User: The target is the cobalamin biosynthesis protein CbiX from Acidithiobacillaceae: MTKEAHLLLAHGSRDPEWRLPFEILAADLKAIHPERPIRLCYLELWHPMLTDAIQEEYGRGIRNFRISPLFWSRGRHLREDLPRLVDAVMIPGMHIRIDGPLGLNEEVLRAALTALT

The starting binder is a nanobody: QVQLQESGGGLVQPGGSLRLSCAASGFTIYDYTMSWVRQAPGEGREWVSDILRKSNIEFYADSVKGRFTIARDNVKNTLYLLMDSLKSDDTAVYYCARAKRPDTVGDIDGLEHWGQGTQVTVSS

Backbone model:
Amino acid sequence: MTKEAHLLLAHGSRDPEWRLPFEILAADLKAIHPERPIRLCYLELWHPMLTDAIQEEYGRGIRNFRISPLFWSRGRHLREDLPRLVDAVMIPGMHIRIDGPLGLNEEVLRAALTALT
Amino acid sequence: QVQLQESGGGLVQPGGSLRLSCAASGFTIYDYTMSWVRQAPGEGREWVSDILRKSNIEFYADSVKGRFTIARDNVKNTLYLLMDSLKSDDTAVYYCARAKRPDTVGDIDGLEHWGQGTQVTVSS
């Protein structure tokens, strides 16, 4: 059975209150899918960093990765930094797919519009 | 000369599947980040997916995640877009293109050598 690790990627911040919504989301997702290796990780500042999370799951035998950026838009971090970081940790035999940022999801945007109305 | 030619479009019912092909000549696709972009009638271009050069690293727009798969065949020098669970919103002309910069993804303005496109129509 081929396992896939699902990595939820946030930016990282010095302010711990920025962390809480992502931690809540990750906990709820793990509760819905307890059979999946689901990890919350960060682009910078906080741990685990994305590259550490990939390496740790690789050490557990994982070769397939899904990365879901918990970002509002693609910005420079997702267009440039993320590809560079992932390419740098890539080992032959790994397969890595990266979703678009959560903020560009149609249902998320619809909910945001409702809240602003 | 660098050329890209898309094919495999057509008419399909909602929930159906298609495989688009993008035959490349004049360069080796494995050496470049390759992109799929689509344009619906009366709409701007929408980035769909990239596959990063020399890798199995794939990027997807949120609108297609879990339904579309980008792939390449280095022997045939051909890029693919495997489309499953098609919806009416997927109706568009689909283009493949080569990225100018090897380490940038999702940047339509950074794409070159666009193909002519192939029409995908999803209707009941």

Where do they meet?

Reply: The site spans the target's helical stretch from Leu78 to Asp87, its strand from Ile96 to Asp99, and nearby residues such as Arg74 and Met90. The nanobody's CDR2 and adjoining framework pair with that strand through backbone hydrogen bonds, while CDR3 reaches the helical part. Numbering is sequential along each chain. All structures here are computer models, and the effects on binding are predicted from them rather than measured.

User: What does mutating the binder's Val105 to Ile do?

Reply: It is predicted to be very harmful. Val105, in CDR3, rests against the target's Arg79 and Pro83 and shares a backbone hydrogen bond with Arg79. With Ile, no reliable binding arrangement emerges. Ile is only one carbon larger, which suggests little spare room here.

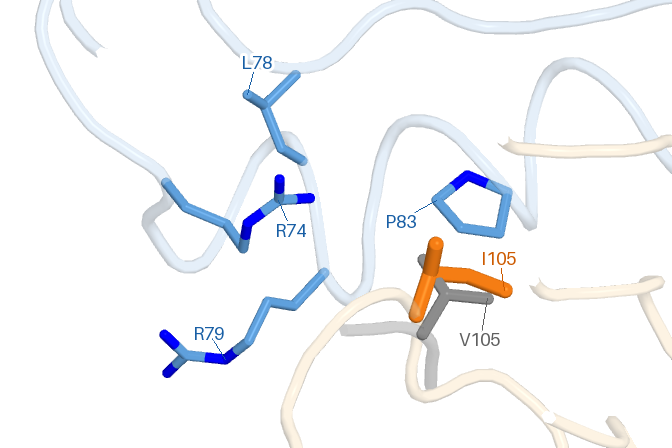
Val105 to Ile, with the old side chain in gray, the new one in orange, and target residues Arg74, Leu78, Arg79 and Pro83 in blue. Each close-up shows one of several predicted models, with close polar atoms joined by dashes; the description keeps to bonds found in a majority of the models.

User: What about Glu58 to Gln together with Gly106 to Asp?

Reply: The pair scores far below the baseline, our best design so far. Glu58, in CDR2, hydrogen-bonds to the target's His95 and pairs its backbone with Ile96 and Ile98. Gly106, in CDR3, only grazes the target's Arg74 and Arg79. One mutation removes a negative charge and the other adds one, but the variant cannot be placed confidently, and either could be responsible.

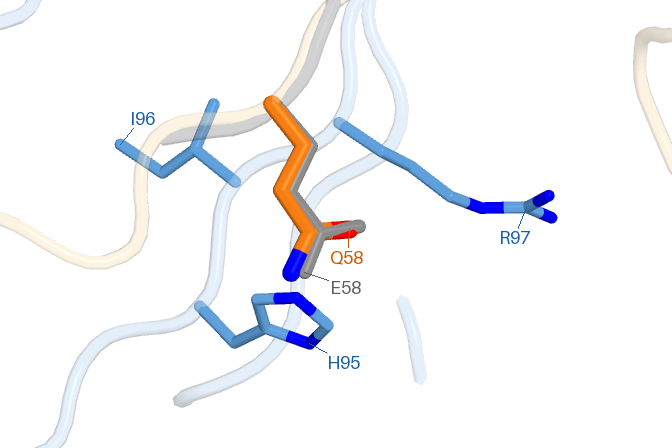
Glu58 to Gln, overlaid on the earlier pose beside target His95, Ile96 and Arg97.

User: And Glu112 to Asp?

Reply: That is a predicted loss. This CDR3 residue has no consistent contact with the target, yet shortening it by one carbon leaves the binding mode uncertain. The contacts do not explain why.

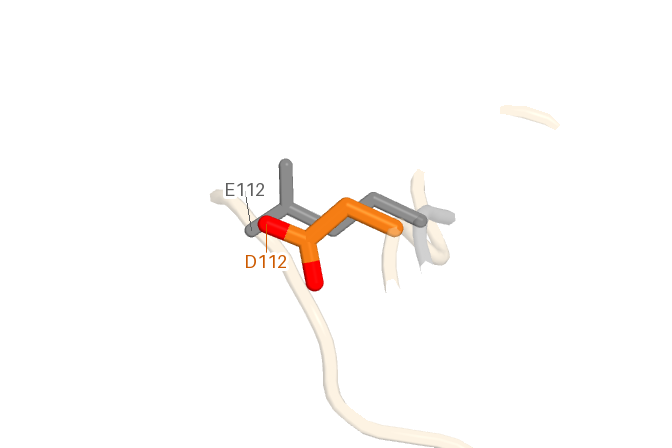
Glu112 to Asp, with no target residue close enough to draw.

User: How does Arg101 to Trp fare?

Reply: It is expected to reduce affinity sharply. Arg101, in CDR3, forms a salt bridge with the target's Glu80, though it also lies near the positive Arg84. Trp yields no convincing complex. Losing the bridge and adding a bulky ring probably costs more than relieving the repulsion gains.

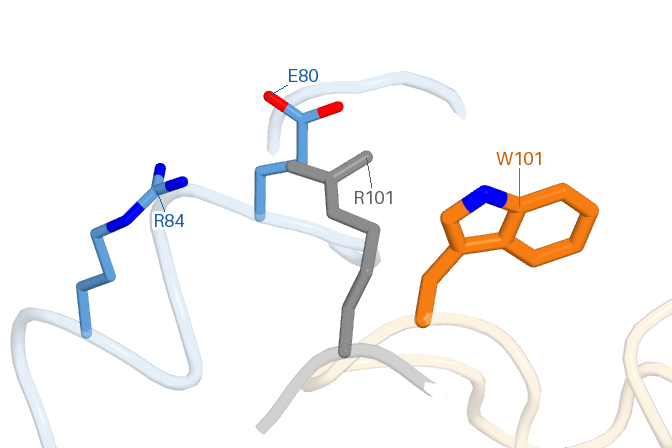
Arg101 to Trp, near target Glu80 and Arg84.

User: What happens with Ile57 to Leu?

Reply: The variant is predicted to bind much more weakly. Ile57, in CDR2, nestles against the target's Val86, Asp87 and Met90, whereas the Leu variant finds no dependable fit. The two side chains are equal in size and similarly hydrophobic, so where they branch seems to matter.

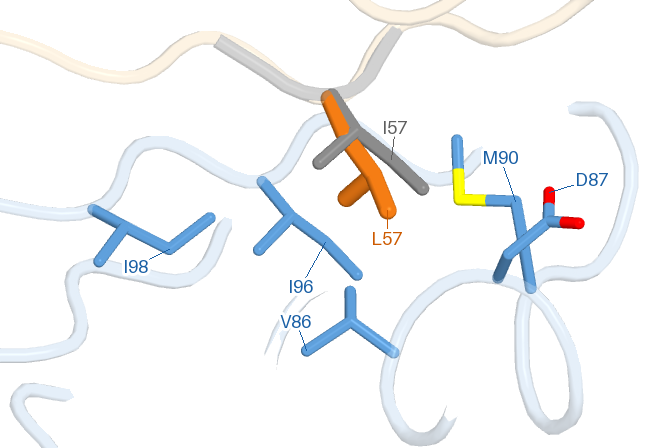
Ile57 to Leu, overlaid on the earlier pose among target Val86, Asp87, Met90, Ile96 and Ile98.

User: And Gly110 to Asp?

Reply: It is predicted to be helpful, so Asp110 joins the baseline. Neither residue makes steady contact with the target from this CDR3 position. Asp might restrict the loop's flexibility or complement an arginine-rich site from a distance, but that is conjecture.

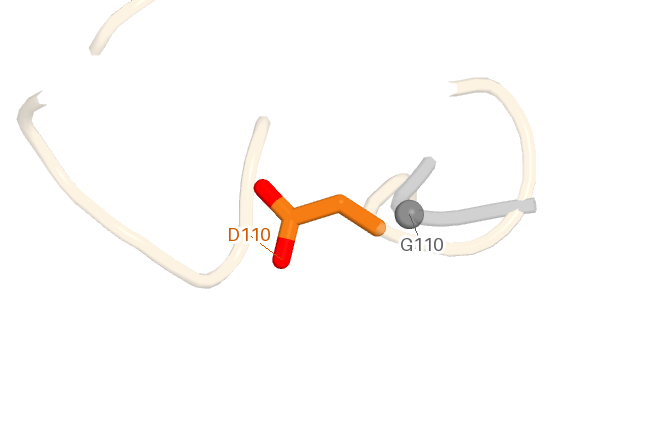
Gly110 to Asp, with no target residue near enough to show.

User: What about Phe59 to Met with Asp103 to Pro?

Reply: Together they bring a large predicted loss. Phe59, in CDR2, lies against the target's Pro83 and Ile98, spanning helix and strand. In this baseline, CDR3's Asp103 only brushes the target's Arg79, Glu80, Pro83 and Arg84. The variant has no clear placement. Giving up the flat ring could hurt, as could constraining the loop with proline.

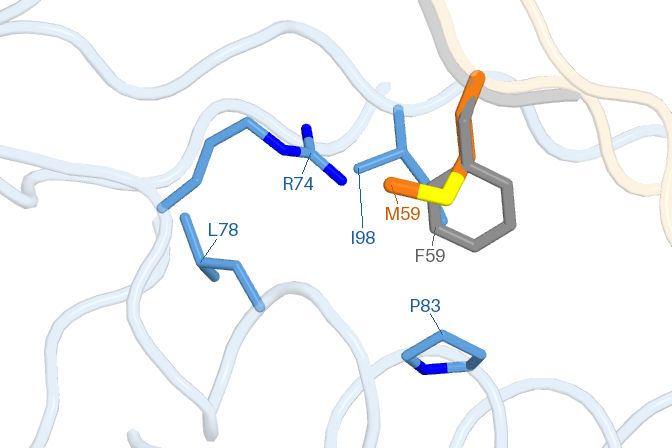
Phe59 to Met, overlaid on the earlier pose with target Arg74, Leu78, Pro83 and Ile98.

User: How does Arg53 to Pro do?

Reply: It scores far below the baseline. Arg53, in CDR2, makes a salt bridge with the target's Asp87, and with Pro the modelled complex becomes unreliable. Proline removes the charge and also restricts the backbone, so a distorted loop may matter as much as the missing bridge, or more.

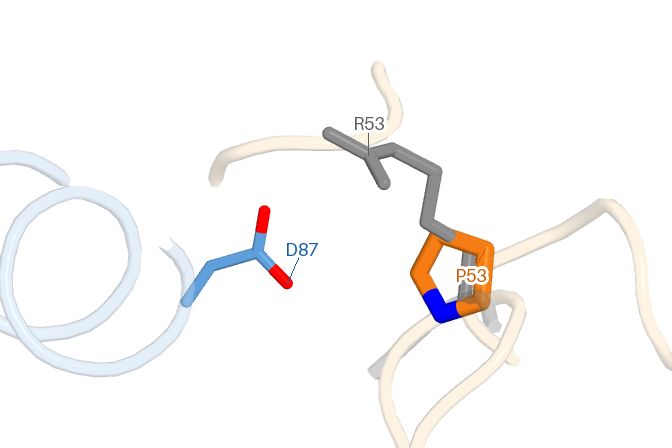
Arg53 to Pro, beside target Asp87.

User: What of Asn56 to Phe plus Glu58 to Tyr?

Reply: This round is predicted to be strongly harmful. Both CDR2 residues touch the target's His95 and form backbone hydrogen bonds with its strand, Asn56 to Ile96 and Glu58 to Ile96 and Ile98. No trustworthy interface remains afterward. Two large rings might crowd the strand pairing, though their separate effects are unknown.

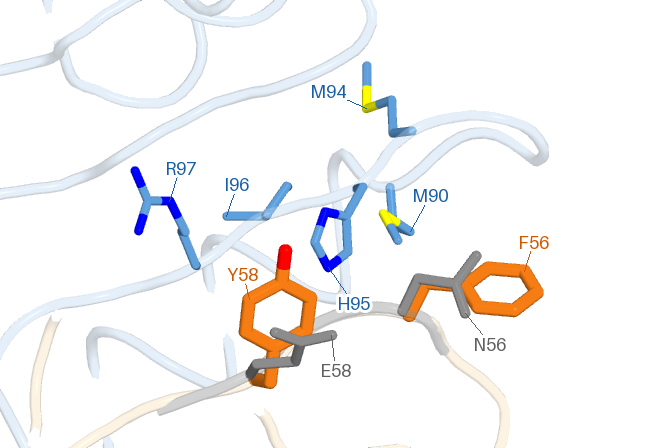
Asn56 to Phe and Glu58 to Tyr, overlaid on the earlier pose near target Met90, Met94, His95, Ile96 and Arg97.

User: And Glu58 to Lys by itself?

Reply: It is expected to reduce affinity greatly. Besides its hydrogen bonds, Glu58 leans on the target's His95 and Arg97, and the Lys variant has no well-defined position on the target. Lys could make the same backbone bonds, so the side chain is implicated, plausibly because it puts a positive charge beside Arg97.

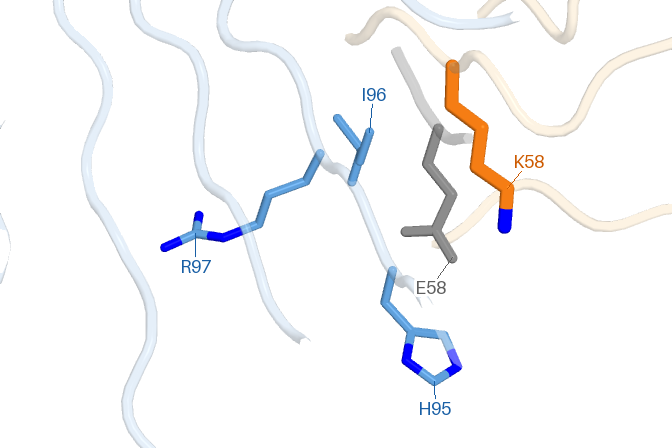
Glu58 to Lys, next to target His95, Ile96 and Arg97.

User: What happens with Leu52 to Ala and Asp110 to Gly?

Reply: The result is a large predicted loss. Leu52, in CDR2, sits against the target's Asp87, while the binder's Asp110 has no lasting contact. The variant cannot be positioned reliably. Ala may leave a gap, but this round also undoes the earlier predicted gain at position 110, so the blame cannot go to Ala alone.

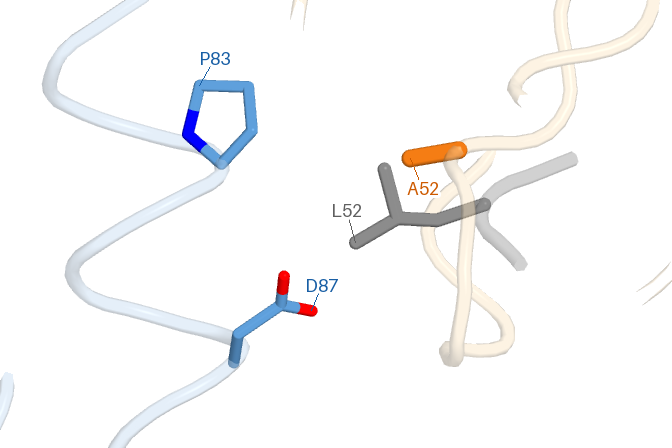
Leu52 to Ala, near target Pro83 and Asp87.

User: How about Glu58 to Thr with Phe59 to Thr?

Reply: That design is predicted to bind far more weakly. The original pair holds the target's strand from His95 to Ile98 and reaches Pro83, and the threonines give no credible substitute. Thr generally suits strands, but it may be too short to cover these surfaces.

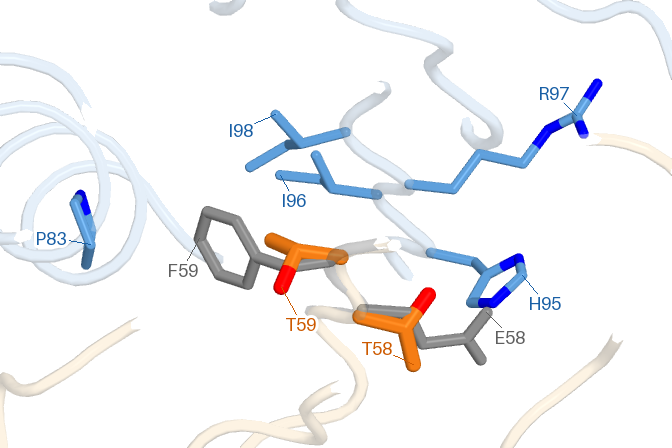
Glu58 to Thr and Phe59 to Thr, overlaid on the earlier pose with target Pro83 and His95 through Ile98.

User: And Phe59 to Asn alone?

Reply: It scores far below the baseline. A small polar amide replaces the ring that meets the target's Pro83 and Ile98, and the binding mode becomes uncertain. This round isolates position 59 and suggests that the patch needs a large hydrophobic partner, perhaps an aromatic one, given that Met and Thr also appear in losing variants.

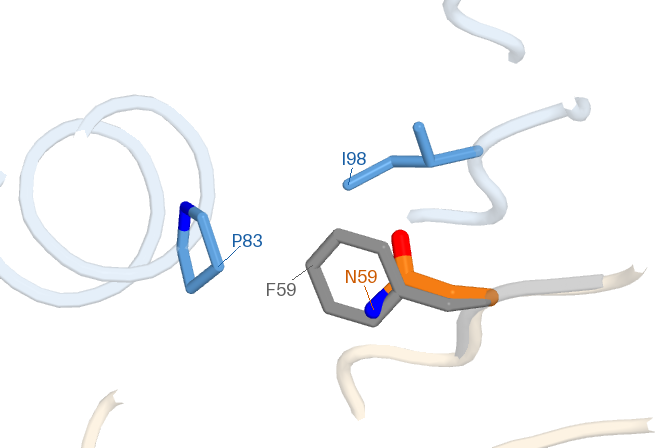
Phe59 to Asn, overlaid on the earlier pose beside target Pro83 and Ile98.

User: What do Arg53 to His and Val105 to Glu do?

Reply: They are predicted to be very harmful. In the baseline, Arg53 pairs with the target's Asp87, and Val105 contacts the target's Arg79 and Pro83 while its backbone hydrogen-bonds to Arg74 and Arg79. The variant shows no dependable interface. His is shorter than Arg and mostly neutral, and Glu may fit a snug spot poorly despite the arginines nearby. Either could contribute.

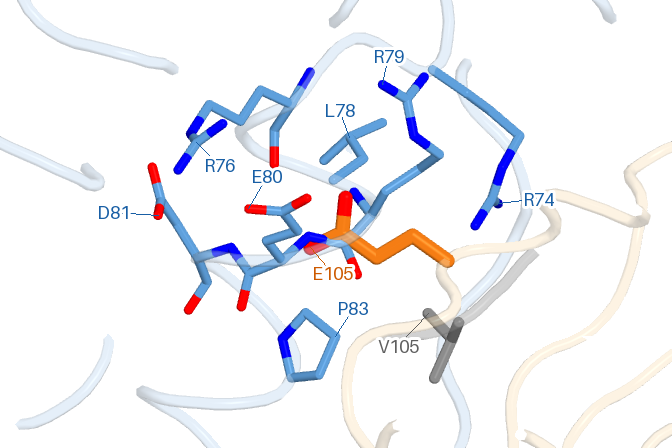
Val105 to Glu, overlaid on the earlier pose among target residues including Arg74, Arg79, Glu80 and Pro83.

User: What about Ile29 to Leu with Gly106 to Met?

Reply: This is a predicted gain, and both mutations enter the baseline. Position 29, in CDR1, makes no steady contact either way. Where Gly106 only skims the target, Met106 lies against Arg74, whose long side chain offers some nonpolar surface. The binder's Asp107 gains contact and a salt bridge with the target's Arg79, and Leu52 reaches the target's Pro83.

In exchange, the binder's Trp47, Arg53 and Ile57 lose their respective interactions with the target's Arg74, Asp87 and Ile96. Met106 looks the likelier contributor, but it is not tested alone.

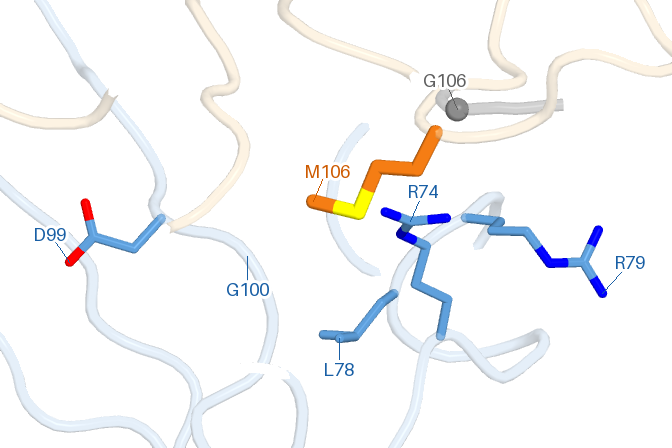
Gly106 to Met, with target Arg74, Leu78, Arg79, Asp99 and Gly100.

User: And Tyr30 to Asn with Leu52 to Tyr?

Reply: They are expected to enhance affinity, and both carry forward. Position 30, in CDR1, has no regular contact before or after. Tyr52 keeps Leu's contacts with the target's Pro83 and Asp87, and its ring may cover the proline better, although the credit cannot be divided.

The binder's Ser55 gains a hydrogen bond to the target's Asp87, and Ile57 now touches the target's Ile98. Meanwhile, the binder's Glu58 lets go of the target's His95, and Asp103 no longer presses against the target's Arg84, though a salt bridge links them.

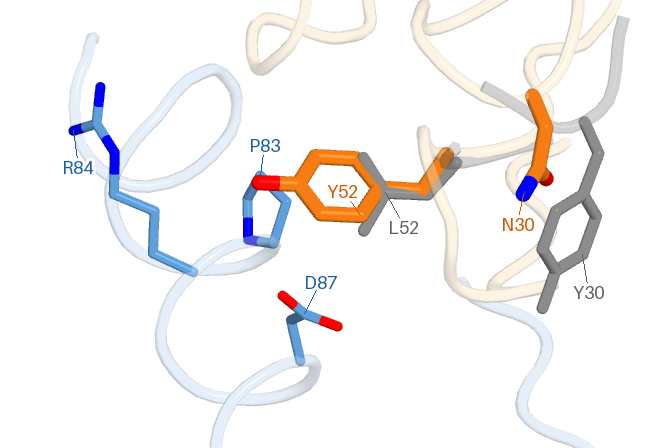
Leu52 to Tyr and Tyr30 to Asn, with target Pro83, Arg84 and Asp87.

User: How do Tyr52 to Ile and Met106 to Gly fare?

Reply: They score far below the baseline. Tyr52 covers the target's Pro83 and Asp87, and Met106 meets its Arg74. Without them, no convincing complex is modelled. Gly removes a side chain entirely and Ile branches close to the backbone, so packing could suffer at either position.

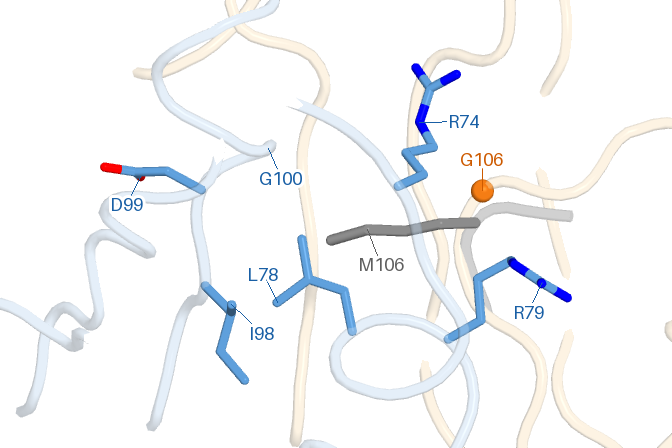
Met106 to Gly, overlaid on the earlier pose near target residues including Arg74, Leu78 and Arg79.

User: Which design is best overall?

Reply: It is the one combining Ile29 to Leu, Tyr30 to Asn, Leu52 to Tyr, Gly106 to Met and Gly110 to Asp. It is predicted to bind much more tightly than the start, with moderate confidence in its modelled interface.

Its sequence is: QVQLQESGGGLVQPGGSLRLSCAASGFTLNDYTMSWVRQAPGEGREWVSDIYRKSNIEFYADSVKGRFTIARDNVKNTLYLLMDSLKSDDTAVYYCARAKRPDTVMDIDDLEHWGQGTQVTVSS

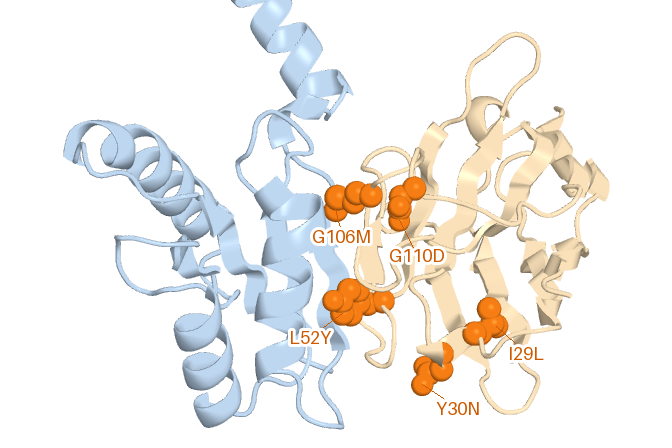
The final complex, with the target in pale blue, the binder in pale orange, and side chains that differ from the start as orange spheres.

User: So what does this target want from a binder?

Reply: The predictions favor backbone pairing of the binder's Glu58 and Tyr60 with the target's Ile96, Ile98 and Gly100, supported by closely fitted hydrophobic side chains, Ile at 57 and Phe at 59. The framework adds a salt bridge from Lys65 to the target's Asp99 and a hydrogen bond from Asp62 to its Asn105.

In CDR3, they favor a compact Val at 105 and complementary charges, with Arg101, Asp103 and Asp107 facing the target's Glu80, Arg84 and Arg79, respectively. The binder's Asp110 is predicted to help without steady contact. Tyr52 against the target's Pro83 and Met106 against its Arg74 are also favored, though only on the evidence of paired mutations.

They argue against Lys at 58, a small polar residue at 59, Pro at 53 and Trp at 101. Even conservative swaps call for caution, since Leu at 57 and Ile at 105 each bring a large predicted loss.